Designing a nanobody against a colicin D immunity protein domain

This site poses a problem of mixed chemistry: its helices and loops set nonpolar and aromatic side chains beside charged ones, and a binder must cover the former without stranding the latter. The target is a colicin D immunity protein domain-containing protein from Nitrospira sp., and the binder is a nanobody. Every structure and binding outcome here is computed, not measured.

Target sequence: MNYRTQLMKRIEALLSGQCSVEEFRENYYYYFLEEVPDDALDDDELYFFGDIQEMLDQTADDLDEEHRKHGWMSNEEYIAWVRKDLEAFLMGKYDPSGKEK

Starting nanobody: DVQLVESGGGLVQAGGSLGLSCAASGTDSILYIMGWYRQAPGKQREMVATSVLAWFTLYADSAKGRFTISRDNAKNTVYLQMNSLKPEDTAVYYCNYIDAYLLSDEGTYWGQGTQVTVSS

Computed backbone of the complex, before any changes:
């Protein structure tokens, strides 16, 4: 089982508009926590996929000033944040020399 | 399996321009890195320009200001517009595709290469 591929497919569905944030919460959040074994991912992957999961706890359509004060984001803001986080993650992995271990 | 079809190489005089294209098939993903590398005889393959997803690009110092990479996600195609070509740009140009799901050699694909020759 390639757990990173399954996690990435769920992220792709969110970013392409194939699923809503609410569907992503059901399909990604519990998959990461309950189906992915602790040792299936390296540390960088755990931080990346984990950050995406954890930020869902601070994401909602209806935000009041108190949520905003504590760093909550709207669904639209969450999607934009995920896109930037994914870009940063990929830039950390990509080796432009064309060879890496 | 991803398959890459490159086109656009050829012979051009110094100062001229060429456009390369590379179409990827066998994938429905938008999560990939595509780019262009080149290899001159007796030299190591080097990155020329890379598109990371749809909105981030990298250029080798030798390409900055002269080459432009662009991407059409609807066609899974990456383009390299090369202007102000110099004899030093003579090389085989390879399209590169990296599957963001795998981020590994297993998810890395290379085109067959297209010769670009710049005469003085």
């Amino acid at each position: 089982m390639n757990y990173r591929t399954q996690l990435m497919k769920r992220i792709e569905a969110l970013l392409s508009g194939q699923c809503s944030v609410e569907e992503f919460r059901e399909n990604y959040y519990y998959y990461f926590l309950e189906e992915v074994p602790d040792d299936a991912l390296d540390d960088d992957e755990l931080y990346f996929f984990g950050d995406i999961q954890e930020m869902l706890d601070q994401t909602a359509d209806d935000l009041d000033e108190e949520h905003r004060k504590h760093g909550w984001m709207s669904n639209e803001e969450y999607i934009a944040w995920v896109r930037k986080d994914l870009e940063a993650f990929l830039m950390g992995k990509y080796d432009p020399s064309g060879k890496e271990k | 399996d991803v398959q890459l079809v490159e086109s656009g190489g050829g012979l051009v005089q110094a100062g001229g321009s060429l456009g390369l294209s590379c179409a990827a098939s066998g994938t429905d993903s938008i999560l990939y890195i595509m780019g262009w590398y080149r290899q001159a005889p007796g030299k190591q393959r080097e990155m020329v320009a890379t598109s990371v997803l749809a909105w981030f690009t990298l250029y080798a110092d030798s390409a900055k200001g002269r080459f432009t990479i662009s991407r059409d996600n609807a066609k899974n195609t990456v383009y390299l517009q090369m202007n102000s070509l110099k004899p030093e740009d003579t090389a085989v140009y390879y399209c590169n595709y990296i599957d963001a799901y795998l981020l590994s050699d297993e998810g890395t694909y290379w085109g067959q290469g297209t010769q670009v020759t710049v005469s003085s």

Numbering runs sequentially along each chain, with no antibody scheme. Each trial is compared with the parent sequence, the best design so far, which changes only when a variant beats it.

Q: Does S29I, in the binder's CDR1, affect how it binds the target?

A: It seems to: predicted binding weakens. S29 only grazes target E12, and the variant finds no reliable pose. A bulky nonpolar group may be unwelcome beside that carboxylate.

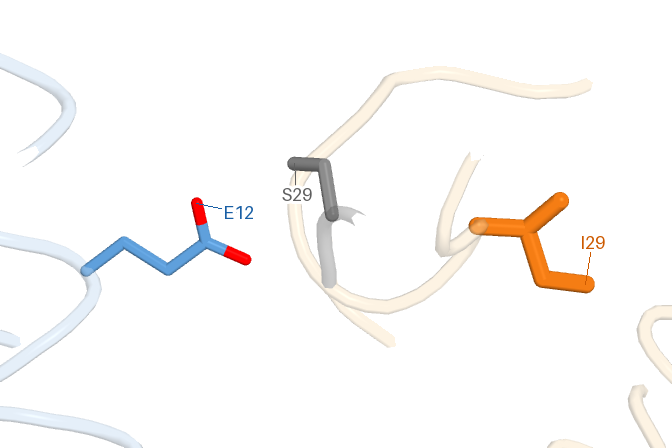
S29I near target E12, with the variant laid onto the earlier pose; close-ups show old side chains gray, new ones orange and target residues blue. Throughout, dashed lines are the polar contacts of just the one model drawn; the text counts only contacts that most of the models share.

Q: Does the I30F+Y101L+L103S variant gain or lose affinity?

A: It gains a great deal of predicted affinity and becomes the parent sequence. In CDR1, F30 keeps the backbone hydrogen bond to target E12 and extends its packing to L15 and S16. In CDR3, L101 gives up tyrosine's hydrogen bond to E12, still covers target M8 and K9, and forms a backbone hydrogen bond to T5. S103 leaves leucine's place against target F89, L90 and K93 and brushes R4, which gains backbone hydrogen bonds with binder A100 and L102. CDR3 appears to reseat, though no single substitution can be credited from this trial.

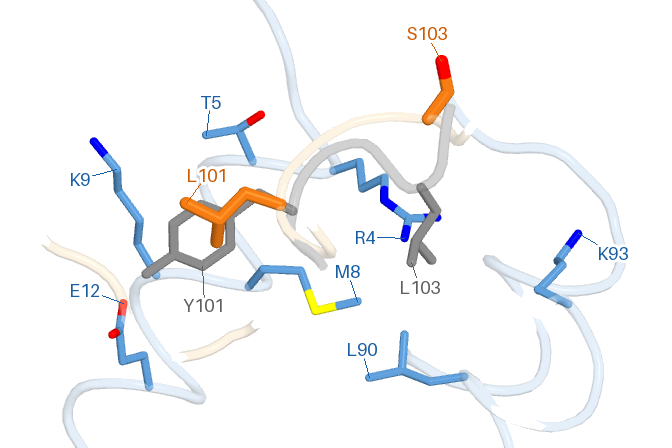
Y101L and L103S with target R4, T5, M8, K9, E12, L90 and K93.

Q: Assuming the L31R+I33E+V52L variant were built, would it beat the parent sequence?

A: Probably not; it is predicted to fall far short. In the parent sequence, CDR1's L31 lies against target M8 and E12, I33 against Y94, and CDR2's V52 against L90 and M91. The variant has no dependable pose. Burying new charges could be costly, as could crowding at 52, but the effects cannot be separated.

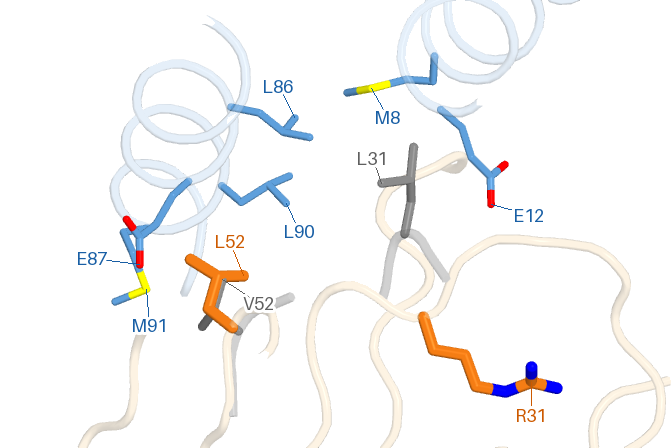
V52L and L31R laid onto the earlier pose, with target M8, E12, L86, E87, L90 and M91.

Q: Is it true that L31A would leave binding unaffected?

A: No, predicted binding drops sharply, and the model cannot place the binder with confidence. Alanine is probably too short to replace leucine's packing on target M8 and E12.

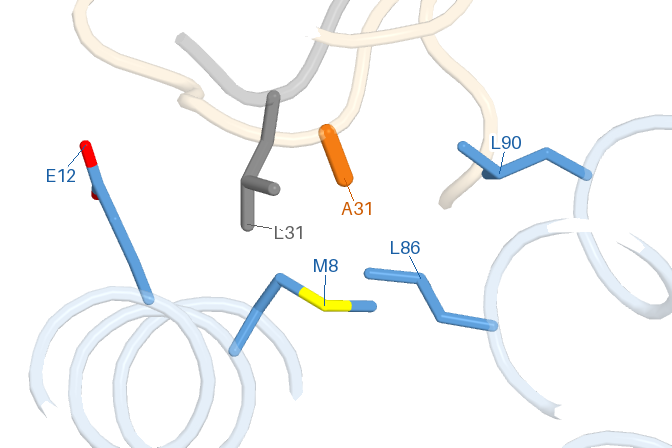
L31A with target M8, E12, L86 and L90.

Q: Suppose L101F were introduced into the binder. What would happen to binding?

A: It would probably weaken. The ring keeps the backbone hydrogen bond to target T5 and packs against T5, M8 and K9. Elsewhere, binder Y37 and T50 lose their hydrogen bonds to target Y94, which bonds to L102's backbone instead. The larger side chain may shift the binder's seating.

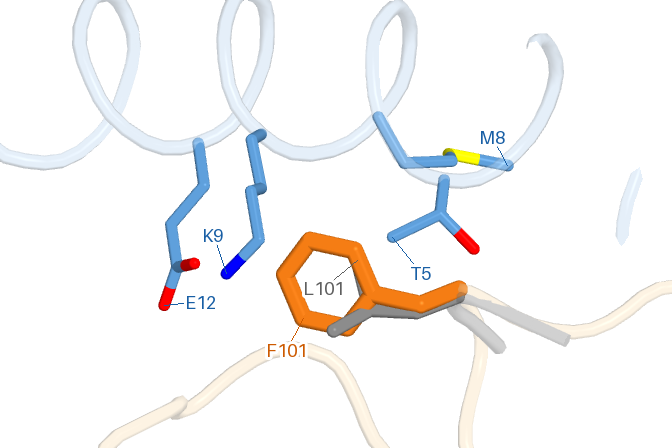
L101F with target T5, M8, K9 and E12.

Q: Does F56V, in CDR2, affect binding?

A: It seems to: predicted binding improves, and V56 is carried forward. Phenylalanine contacts target E87 and M91, whereas valine contacts only E87. The contacts do not explain the gain, but the ring is evidently dispensable in the model.

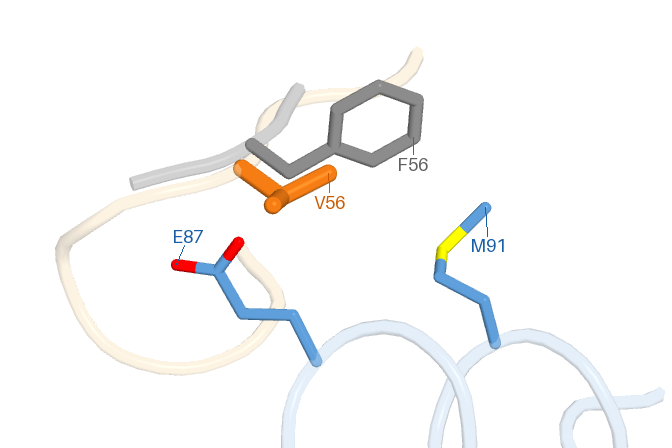
F56V with target E87 and M91.

Q: Does the S29N variant gain or lose affinity?

A: It loses much of its predicted affinity. In the current parent sequence, S29 hydrogen-bonds to target E12, which asparagine merely skims. Binder V52 also loses its packing on target M91, and L58 on Y94. Polarity alone seems insufficient; serine's short reach may matter.

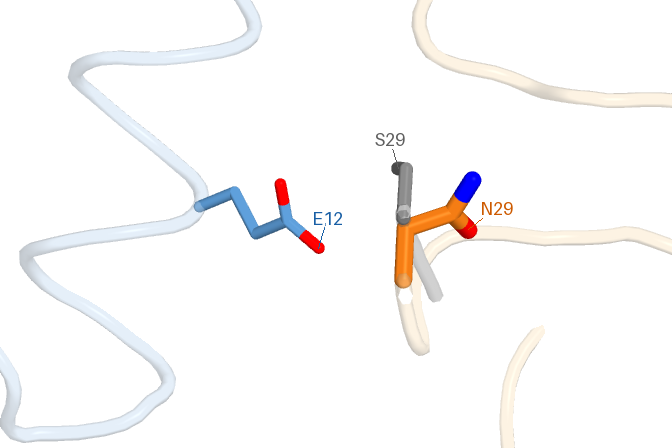
S29N with target E12.

Q: If built, would the L101Q variant outdo the parent sequence?

A: Probably not; its predicted binding is weaker. Glutamine adds a hydrogen bond to target E12 but loses leucine's packing on K9 and the backbone-to-backbone bond with T5. Binder M47 also leaves target P96. A new polar bond apparently fails to repay the lost fit.

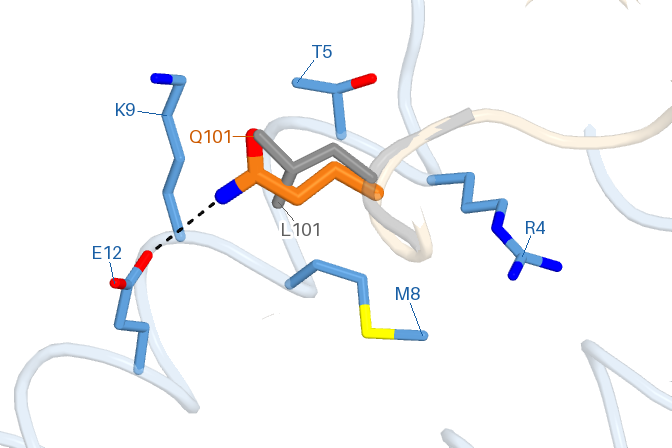
L101Q with target R4, T5, M8, K9 and E12.

Q: Is it true that S29F would make no difference to binding?

A: No, computed binding falls steeply. The ring spreads over target M8, K9 and E12 but cannot make serine's hydrogen bond. Binder A100 and L101 also lose backbone hydrogen bonds to target R4 and T5, suggesting that bulk here disturbs CDR3.

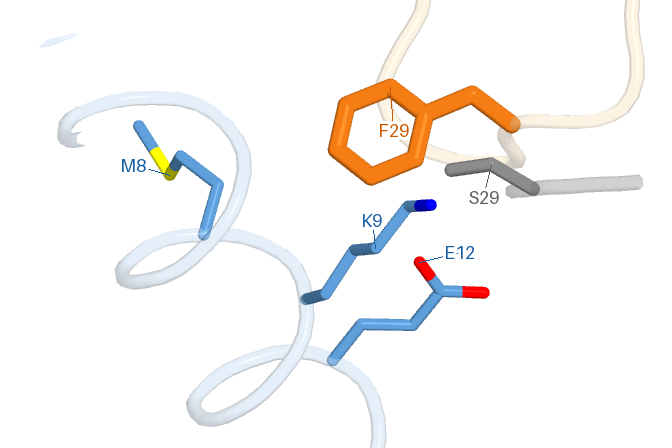
S29F with target M8, K9 and E12.

Q: Suppose F30L+L53T+L102K were introduced. What would happen to binding?

A: It would probably weaken greatly, with no trustworthy pose emerging. In the parent sequence, F30 covers target E12 and S16, CDR2's L53 meets L86 and L90, and L102's backbone bonds to R4. Lost nonpolar surface or a lysine near that arginine could contribute, but the blame cannot be assigned.

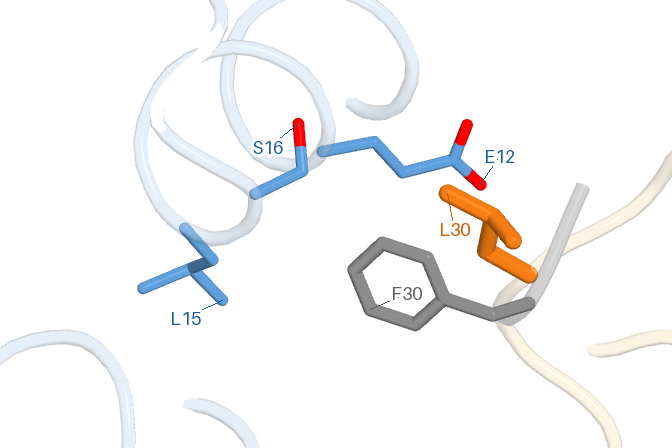
F30L with target E12, L15 and S16.

Q: Does L31H affect binding?

A: It seems to: predicted binding weakens greatly. Histidine makes no lasting target contact, and binder Y32 takes up packing on target M8. Binder S29 and F30 lose their hydrogen bonds to target E12. As alanine also fares badly, leucine's nonpolar bulk probably helps seat CDR1.

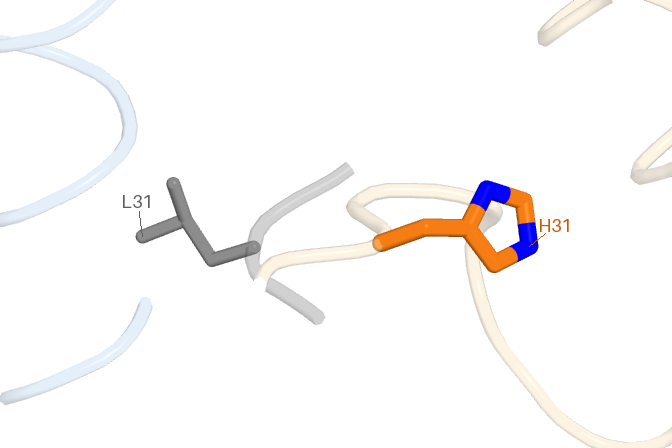
L31H, with the old binder laid onto the new pose and no target residue near enough to draw.

Q: Does the F30I variant gain or lose affinity?

A: It loses predicted affinity heavily. Isoleucine keeps the backbone bond and packing at target E12 but misses S16, while binder Y37 and T50 lose their hydrogen bonds to target Y94. This reversal isolates one of the earlier combined substitutions and suggests that the ring's reach along the helix matters.

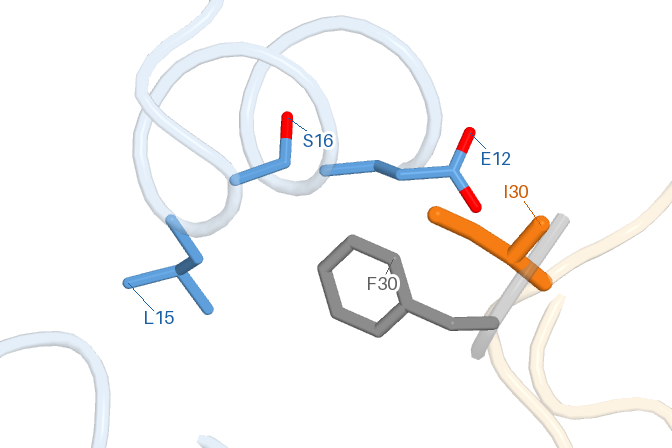
F30I with target E12, L15 and S16.

Q: Assuming the D99S variant were built, would it beat the parent sequence?

A: Most likely, yes; predicted binding improves, and S99 is kept. Neither residue at this CDR3 position holds a steady target contact, and binder M47 loses its packing on target P96, so contacts offer no explanation. Removing the charge might help the loop settle.

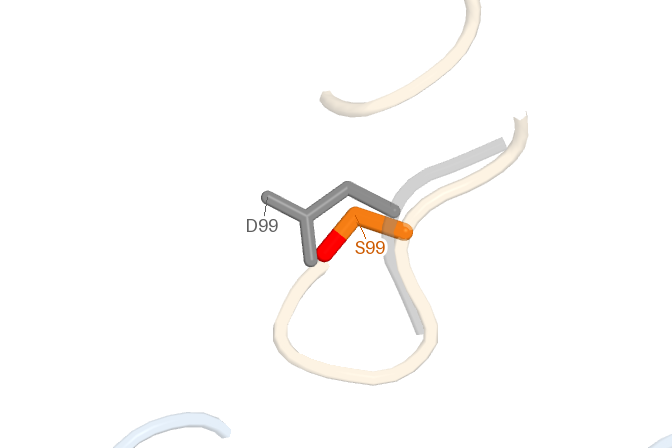
D99S, with no target residue near enough to draw.

Q: Is it true that S103G would leave binding unaffected?

A: No, predicted binding drops. Both residues only brush target R4, leaving the contacts uninformative. Glycine may make CDR3 too flexible.

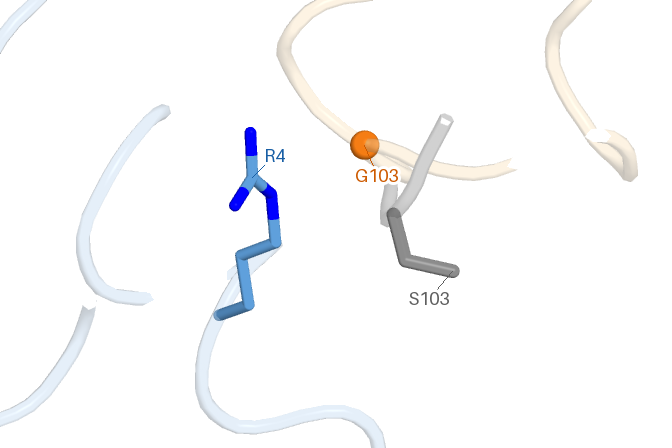
S103G with target R4.

Q: Suppose A100L were introduced. What would happen to binding?

A: It would probably weaken a great deal. Leucine keeps alanine's backbone bond to target R4 and packing on L90, but binder T50 loses its hydrogen bond to target Y94 and V52 slips off M91. Extra bulk in CDR3 may wedge the surfaces apart.

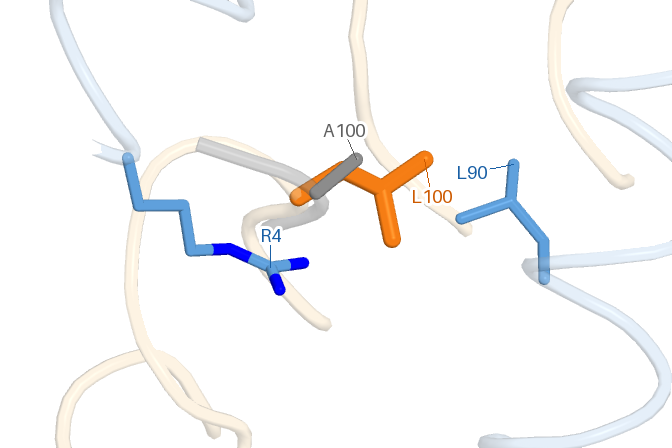
A100L with target R4 and L90.

Q: Does L102I affect binding?

A: It doesn't appear to; predicted binding is about level, and the parent sequence stays. The backbone bond to target R4 gives way to glancing contacts with N2, R4 and T5, and binder W55 loses packing on target E87. Neither loss seems decisive.

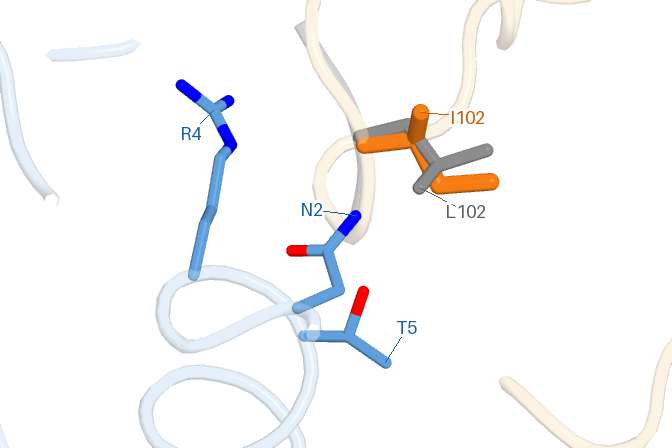
L102I with target N2, R4 and T5.

Q: Does the F30I+L58I+L102Y variant gain or lose affinity?

A: It loses predicted affinity. I30 keeps only its backbone bond to target E12. In CDR2, I58 grazes target M91, where leucine packs on both M91 and Y94, while Y102 retains the backbone bond to R4. Binder D28 loses its salt bridge to target K9, and binder D105 nears the like-charged target E100. F30I is harmful alone and may contribute; the other effects are not isolated.

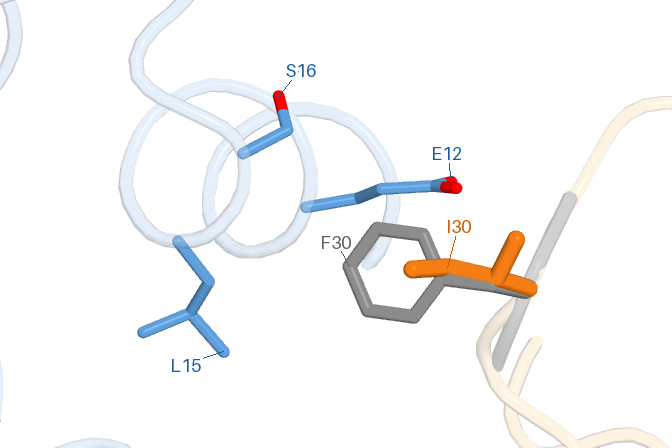
F30I with target E12, L15 and S16.

The best design overall carries I30F+F56V+D99S+Y101L+L103S. It is predicted to bind far better than the start, with moderate confidence in the modelled interface.

Final nanobody: DVQLVESGGGLVQAGGSLGLSCAASGTDSFLYIMGWYRQAPGKQREMVATSVLAWVTLYADSAKGRFTISRDNAKNTVYLQMNSLKPEDTAVYYCNYISALLSSDEGTYWGQGTQVTVSS

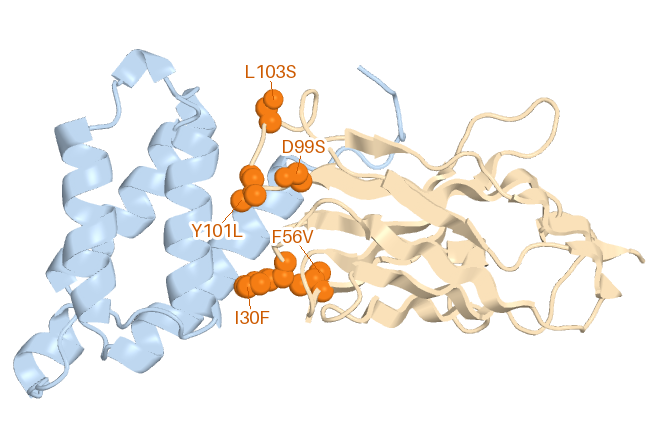
The final complex, with the target pale blue, the binder pale orange and side chains that differ from the start as orange spheres.

Along the target helix running from R4 to S16, the predictions favor a small hydrogen-bonding serine at binder position 29 for E12, phenylalanine at 30 reaching S16, and leucines at 31 and 101 covering M8. Binder D28 pairs with target K9, and the CDR3 backbone bonds to R4 and T5. They also favor alanine at 100, serine over aspartate at 99 and over glycine at 103, and valine over phenylalanine at 56. Position 102 accepts leucine or isoleucine.

Across the site, binder V52, L53 and L58 cover the target's nonpolar L86, L90 and M91, and W55 meets R83 and E87. Target Y94 packs against binder I33, L58 and I98 and hydrogen-bonds to Y37 and T50. These contacts are modelled, but those binder positions are not tested singly. The predictions argue against added bulk at 29, 100 or 101, polar replacements at 31 or 101, trimming 30 or 31, and changes that disturb the hydrogen bonds to target E12 and Y94.